# Tuning an antibody Fv against a putative sugar diacid recognition domain

The target is a putative sugar diacid recognition domain-containing protein from Bacillales.

Target sequence: MHITEELAYPIIEKLKTIVHYNINIMNESGVIVASTDSTRINQVHEGALYVLKQKSSLIIFENDLDKYHGSKEGINLPIEFMGEIIGVVGVTGSPWNWISL

Starting Fv, numbered sequentially along each chain: VH: DVQLQESGPSLVKPSQTLSLTCSVTGDVDSIDFLSWIRKFPGNRLEYMGYVSRLGRTGYNPSLKSRISITRDTSKNQYYLDLNSVTTEDTATYYCANGALDYWGQGTLVTVSA VL: DIVLTQSPATLSVTPGNSVSLSCRASQSVSSSVHWYQQKSHESPRLLIKAASTLESGIPSRFSGSGSGTDFTLSINSVETEDFGMYFCQQQYENPLTFGGGTKLEIK

A model of the two together, with the target as the first chain:
Amino acid sequence: MHITEELAYPIIEKLKTIVHYNINIMNESGVIVASTDSTRINQVHEGALYVLKQKSSLIIFENDLDKYHGSKEGINLPIEFMGEIIGVVGVTGSPWNWISL
Amino acid sequence: DVQLQESGPSLVKPSQTLSLTCSVTGDVDSIDFLSWIRKFPGNRLEYMGYVSRLGRTGYNPSLKSRISITRDTSKNQYYLDLNSVTTEDTATYYCANGALDYWGQGTLVTVSA
Amino acid sequence: DIVLTQSPATLSVTPGNSVSLSCRASQSVSSSVHWYQQKSHESPRLLIKAASTLESGIPSRFSGSGSGTDFTLSINSVETEDFGMYFCQQQYENPLTFGGGTKLEIK
């Protein structure tokens, strides 16, 4: 199973009720297949590449922006199905706003 | 695996609409985006745009007023329409999946009076 | 638009020797550069994705490196089947753009 646009947009709609930041869904190649910001679609997301390679979540702080050239602050989480990482969900925004909650 | 093949006219007159079809066979459900790319004389490649599984599109701003990319899921076909062509639109046109790892063979379209 | 400048424009090489092809971006594109080979009368073939990931089925003599603005495609021990055009392409920012290409030819 892999993340498709049909699966991704329902995920975005649910997450929009919880968070008020841009949401990206990336496939197993790190390509954004769905987004609340349509200008991001079809771009490679470097944070997603890290999550896919390391099989772990990634939180990008302002001090990390030099390490992840062109990435924005945010949280990137793997999407798992039956023990396999099939994609990545990312939320753009300062992680300090999430962590202090 | 997925296979892509372009088809359409090889000659189009200036001011007309260039219309091409990309036919997809094999693992047709694996396509997230269908992209159109063209190669001009002199080996310059230009990404034209895409259409997604749900029909969302993204176009190169240089073509936005002239380009339309659509799909017919019942036929596994994707379409490129480029309006108001000039001789500068003479190129080899390719369709490719969104990862650009599967490409059609390309079709040369000449725009000439 | 992000401009990708490839050099050299033409590279003549004797089979068995190794070569490096350069791609330089007009602004940082992170690691979001892909490399393609196009032989005469064929469509482009993906070799390297995301700067350094070898595509399945591509011989291990091909490798890629770089991030930011400077990217390199390396071919160790060039074989006669490797001659043709090589293009880099960025997928960092829309519209997606390609480099002007490097022609690899037999010396």

Every structure and outcome here comes from computational prediction, and nothing has been measured in a lab.

## Round 1: light N94->S

Light N94->S is predicted to bind about as tightly as the reference, which for now is the starting design. In CDR-L3, asparagine hydrogen-bonds to the backbone of target T39 and I41. The shorter serine gives up both bonds and forms one with target Q43. One polar contact seems able to stand in for others here, and the reference keeps N94.

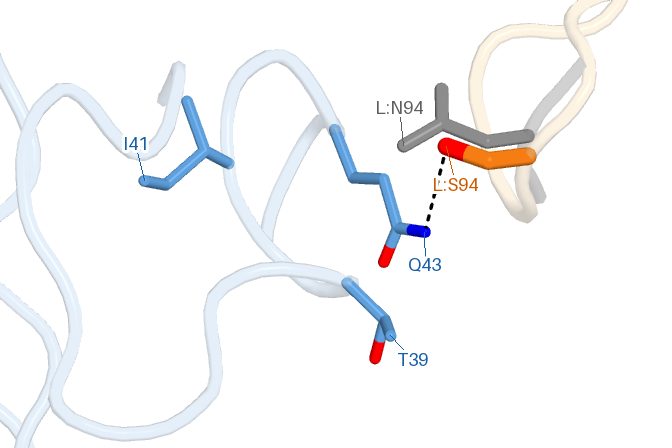
Light N94->S near target T39, I41 and Q43, with the old side chain gray, the new one orange and target residues blue. Only one of the repeated predictions is pictured each time, with dashes for its possible hydrogen bonds; only those that persist from model to model count as bonds in the text.

## Round 2: heavy R56->Y

Heavy R56->Y sends predicted binding sharply downward. The CDR-H2 arginine forms a salt bridge with target E5 and lies against Y9 on the same helix. With tyrosine, the complex cannot be placed reliably, so its new contacts are unknown. Losing the positive charge opposite E5 is a plausible cause, and R56 stays.

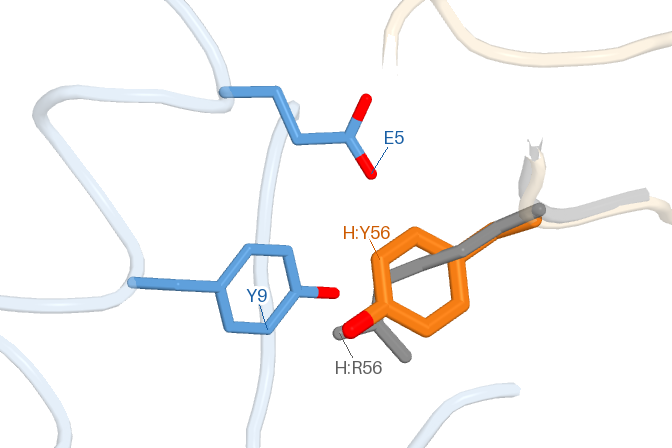
Heavy R56->Y laid onto the earlier design's pose, with target E5 and Y9.

## Round 3: light S30->G

The outcome of light S30->G is a predicted gain in binding. The CDR-L1 serine hydrogen-bonds to target E46 and the backbone of H69, and also rests against H69. Glycine only grazes these residues. However, the backbone of light S31 now bonds to E46, and light N94 gains contact with target Q43.

The benefit may come from the neighbors settling differently, since the mutated residue itself loses contacts. This variant becomes the reference.

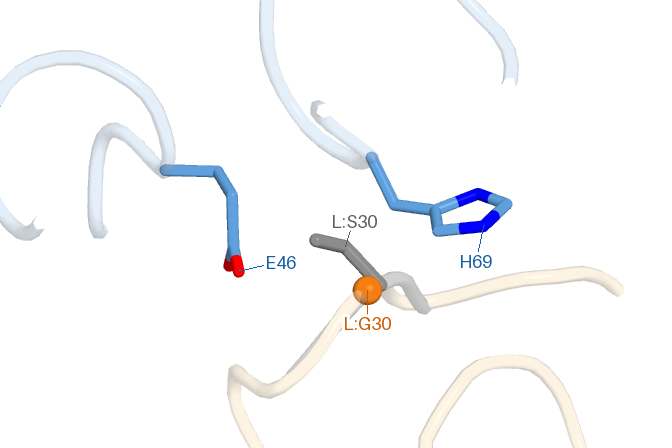
Light S30->G beside target E46 and H69.

## Round 4: light S32->I

Taking on light S32->I is expected to improve binding. Serine at this CDR-L1 position touches only target V44, whereas isoleucine reaches both V44 and E46. Heavy F33 also picks up contacts with target V31 and I32. A branched hydrocarbon probably covers the nonpolar V44 better than a small hydroxyl side chain can. I32 joins G30 in the reference's light chain.

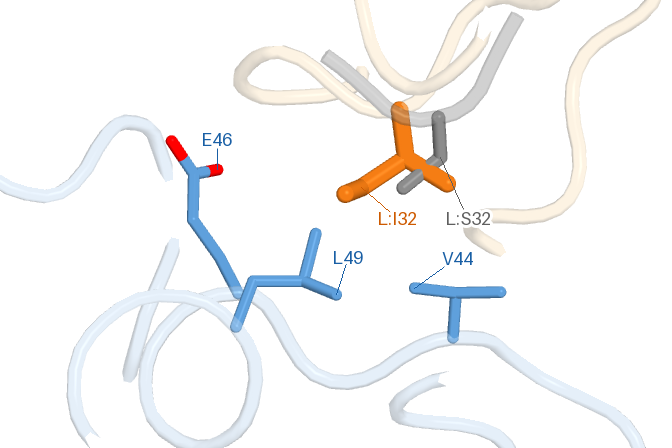
Light S32->I with target V44, E46 and L49.

## Round 5: heavy D29->L

With heavy D29->L in place, the modelled target is engaged about as well as by the reference. The CDR-H1 aspartate only brushes target H2, and leucine finds no lasting partner. A hydrophobic side chain has little to offer without a surface to bury against, so D29 remains.

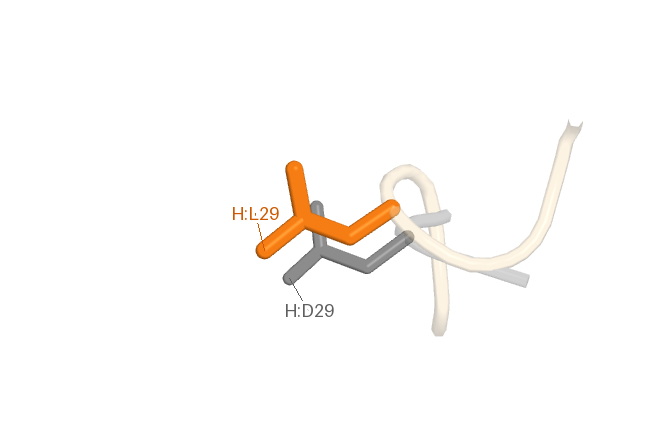
Heavy D29->L, with no target residue near enough to be drawn.

## Round 6: light N94->R

The light N94->R variant is essentially no different from the reference in predicted binding. Arginine keeps the hydrogen bond to the target I41 backbone, trades the one at T39 for S38, and lies along T39 and Q43. Meanwhile, light Y92 loses its bonds to target Q43 and G70, and heavy F33 leaves target I32.

Like serine, arginine remains a hydrogen-bonding partner for this part of the target, which may be why it is tolerated. It is not carried forward.

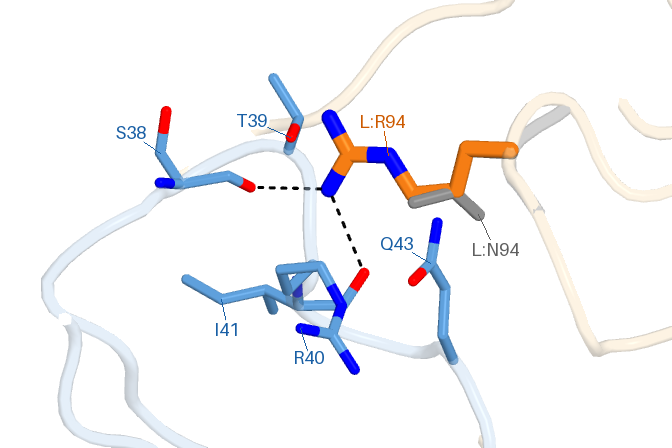
Light N94->R among target S38, T39, R40, I41 and Q43.

## Round 7: heavy D29->S

Heavy D29->S is computed to hold the target much as the reference does. Serine, like aspartate, makes only glancing contact with target H2. The negative charge appears to contribute little at this edge of the interface, and the reference is unchanged.

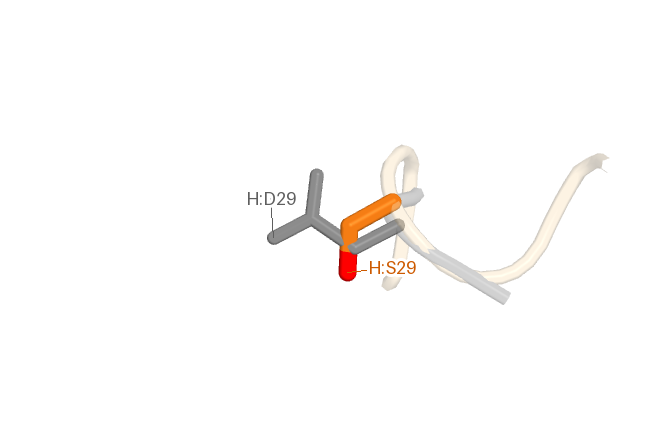
Heavy D29->S, with no target residue within drawing range.

## Round 8: heavy L54->E

For heavy L54->E, the direction of predicted binding is downward. The CDR-H2 leucine rests on target E5 and E6, and its backbone hydrogen-bonds to E5. Glutamate preserves these contacts but puts a negative charge beside two others. Neighboring heavy R53 also loses its salt bridge and packing with E6.

Charge repulsion is the likely explanation: a side chain can fit the space and still be chemically unsuitable. L54 is retained.

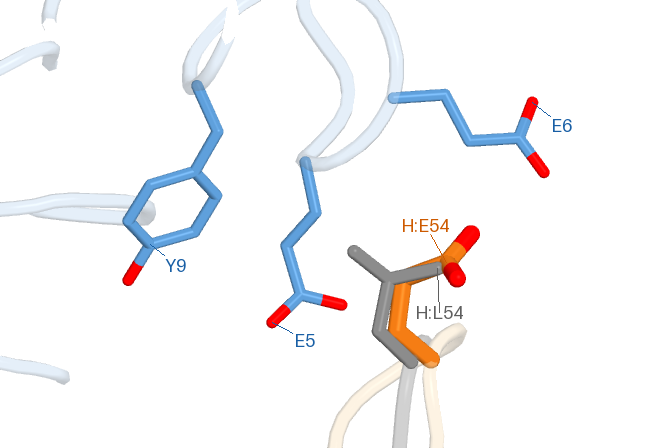
Heavy L54->E facing target E5, E6 and Y9.

## Round 9: light E93->K

Light E93->K brings no real change in predicted binding. At this CDR-L3 position, glutamate and lysine both just skim target Q43. Heavy F33 loses contact with target I32, without apparent cost. That a full charge reversal matters so little suggests the position has no important charged partner. E93 stays.

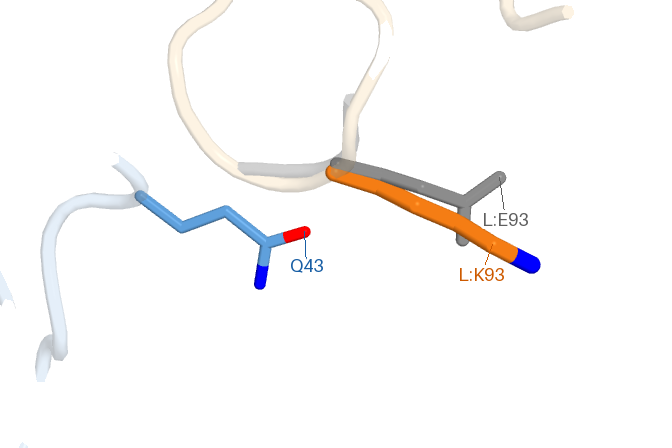
Light E93->K next to target Q43.

## Round 10: light Y92->H

Were the binder to adopt light Y92->H, predicted binding would hardly move. The CDR-L3 tyrosine sits against target G70 and hydrogen-bonds to its backbone, while its own backbone bonds to target Q43. Histidine keeps only the packing on G70, and light N94 also loses a backbone bond to Q43. A ring against the glycine may be enough here. The reference keeps Y92.

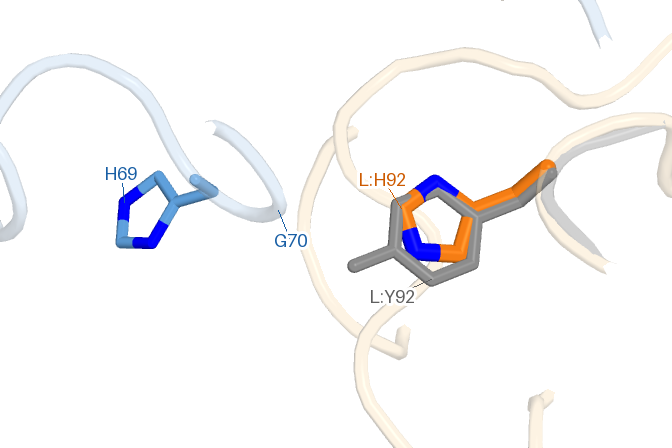
Light Y92->H by target H69 and G70.

## Round 11: heavy F33->L

With heavy F33->L, the target is predicted to be engaged better than by the reference. The CDR-H1 phenylalanine spreads across target V31, I32 and V33 in a strand, and I41 and N42 in a loop. Leucine touches only the loop pair, while light N94 gains a hydrogen bond to N42.

The smaller, still hydrophobic side chain may let that loop seat better between the heavy and light chains. Broader contact need not mean a better fit. Heavy L33 is carried into the new reference.

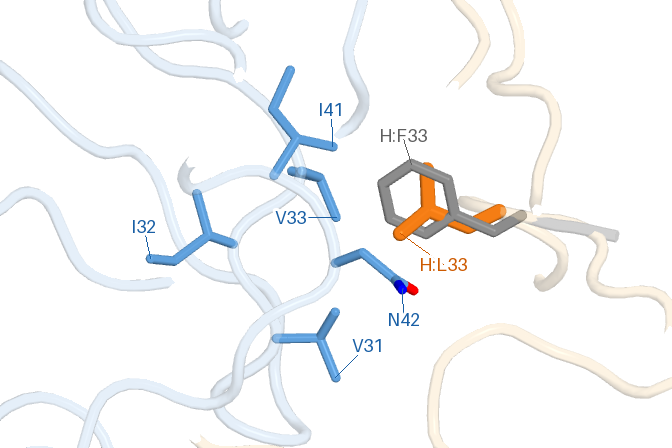
Heavy F33->L with target V31, I32, V33, I41 and N42.

## Round 12: heavy Y50->K

The heavy Y50->K variant is a weaker predicted binder than the reference. Tyrosine in CDR-H2 presses against target I41 and N42. Lysine reaches the same pair, but the bond from light N94 to N42 disappears. A flexible, charged chain probably supports this uncharged patch less well than a broad aromatic ring. Y50 stays.

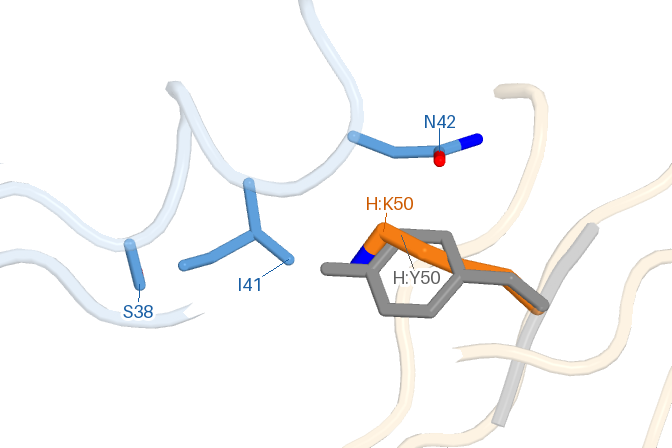
Heavy Y50->K near target S38, I41 and N42.

## Round 13: heavy D29->N

Heavy D29->N is expected to bind about as tightly as the reference. Asparagine keeps aspartate's shape without its charge, and even the faint contact with target H2 lapses. Together with leucine and serine, it suggests that this position lies too far out to matter much. D29 is kept.

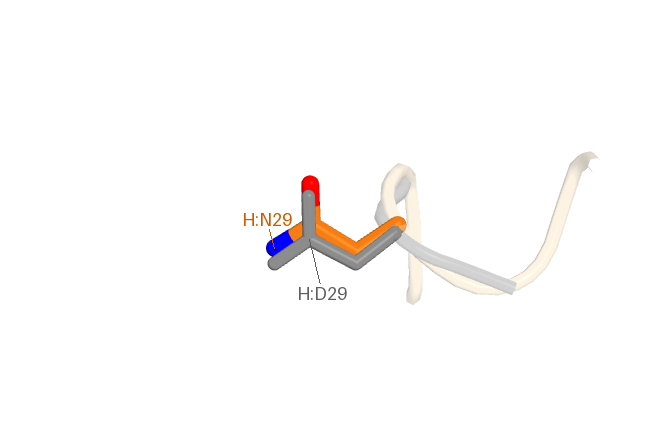
Heavy D29->N, where no target residue lies close enough to show.

## Round 14: light V33->L

Light V33->L shifts predicted binding in neither direction. Although it follows light I32 in CDR-L1, neither valine nor leucine makes sustained contact with the target. Adjacent residues can face quite different ways, and the extra carbon apparently adds nothing to the interface. The reference stands.

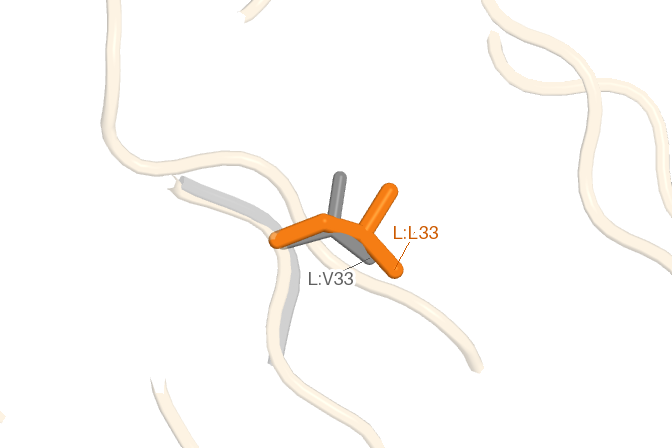
Light V33->L, with no target residue close enough to appear.

## Round 15: light N94->Y

The outcome of light N94->Y is a predicted loss of binding. In the current reference, asparagine hydrogen-bonds to target N42 and the backbone of T39 and I41. It also contacts Q43 through packing and a bond from its own backbone. Tyrosine loses all these bonds and only grazes T39 and Q43.

Serine and arginine, tried on earlier references, each kept some hydrogen bonding. The rigid ring seems unable to aim its hydroxyl at a partner, so N94 remains.

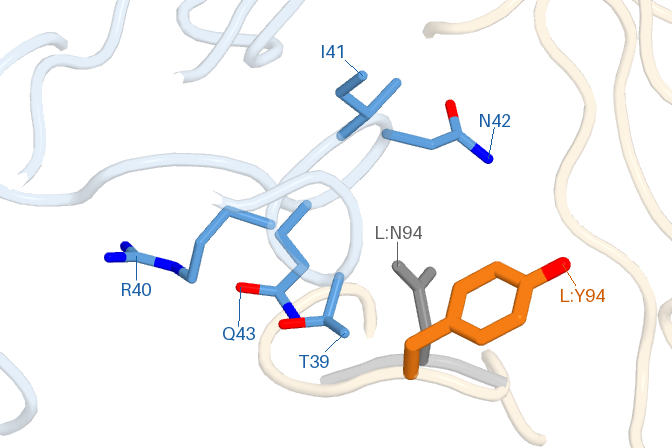
Light N94->Y along target T39, R40, I41, N42 and Q43.

## Round 16: light E93->Q

Introducing light E93->Q leaves expected binding about where it is. Glutamine makes the same marginal contact with target Q43 as glutamate. Negative, positive and neutral side chains have now fared alike, consistent with a largely exposed position. The mutation is not kept.

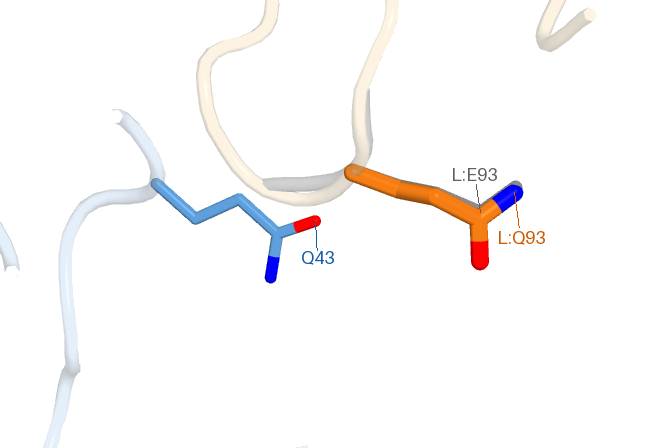
Light E93->Q beside target Q43.

## Round 17: light S31->T

With light S31->T in place, modelled binding roughly matches the reference. The CDR-L1 serine bonds to target E46 through both its side chain and its backbone. Threonine keeps the side-chain bond and adds packing on E46, but loses the backbone bond. Heavy D32 also loses a bond to target H2. The shared hydroxyl may be what keeps the two comparable, and S31 stays.

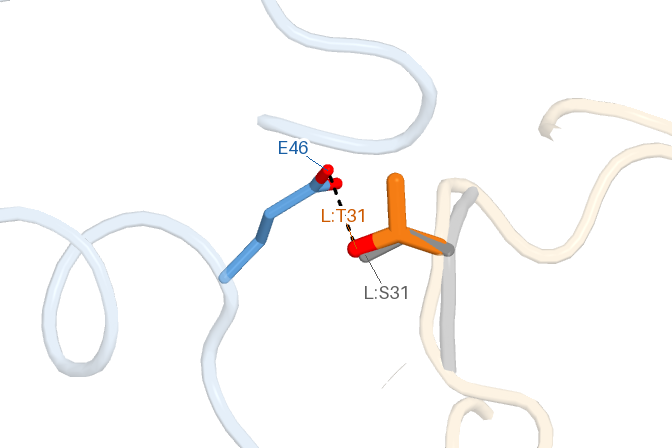
Light S31->T at target E46.

## Round 18: light G30->Q

The light G30->Q variant is about equal to the reference in predicted binding. Where glycine hardly meets the target, glutamine lies against E46, H69 and G70, and hydrogen-bonds to S71 and the backbone of H69 and G70.

These additions bring no clear gain, and they show that small size is not required here. Contacts alone do not explain how serine, glycine and glutamine compare. G30 is retained.

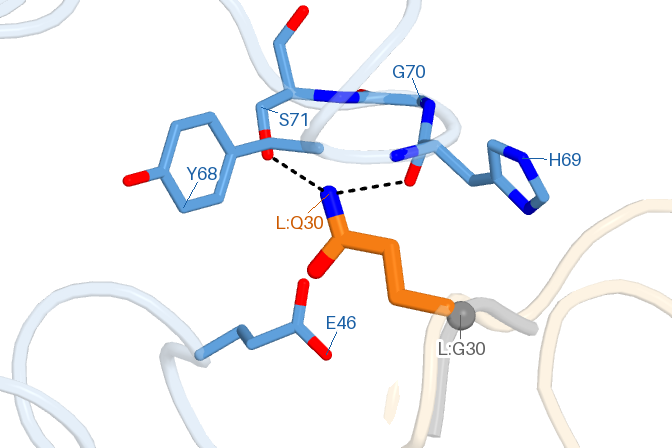
Light G30->Q with target E46, Y68, H69, G70 and S71.

## The resulting design

The best design combines light S30->G + light S32->I + heavy F33->L. It is predicted to bind far better than the starting Fv, with a confidently modelled interface.

Final sequence: VH: DVQLQESGPSLVKPSQTLSLTCSVTGDVDSIDLLSWIRKFPGNRLEYMGYVSRLGRTGYNPSLKSRISITRDTSKNQYYLDLNSVTTEDTATYYCANGALDYWGQGTLVTVSA VL: DIVLTQSPATLSVTPGNSVSLSCRASQSVGSIVHWYQQKSHESPRLLIKAASTLESGIPSRFSGSGSGTDFTLSINSVETEDFGMYFCQQQYENPLTFGGGTKLEIK

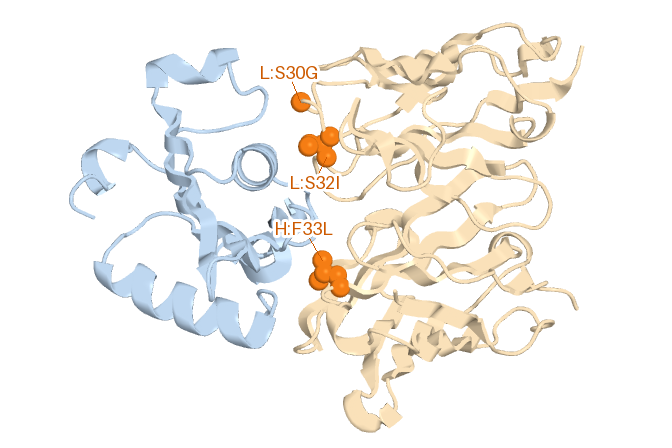
The whole final complex, with the target pale blue, the binder pale orange and side chains that differ from the start as orange spheres.

## What this target wants from a binder

At the helix bearing target E5 and E6, the predictions favor positive charge, supplied by heavy R53 and R56, with nonpolar heavy L54 between them. They disfavor an acid at heavy 54 and, most strongly, tyrosine in place of R56.

Around target I41 and N42, they favor leucine over phenylalanine at heavy 33 and tyrosine over lysine at heavy 50. Light 94 appears to need a side chain that can hydrogen-bond to target residues 38 to 43. Asparagine, serine and arginine manage this, while tyrosine does not. Heavy D32, Y47 and S52 and light Q91 also supply modelled hydrogen bonds, though their importance is untested.

Near target V44 and E46, the predictions favor hydrophobic isoleucine at light 32, and accept either serine or threonine at light 31. At light 30, glycine is preferred to serine, and glutamine does about as well as glycine. Light 92 accepts tyrosine or histidine against target G70. Heavy 29, light 33 and light 93 have little or no contact with the target, and none of the mutations tried there offers a predicted gain.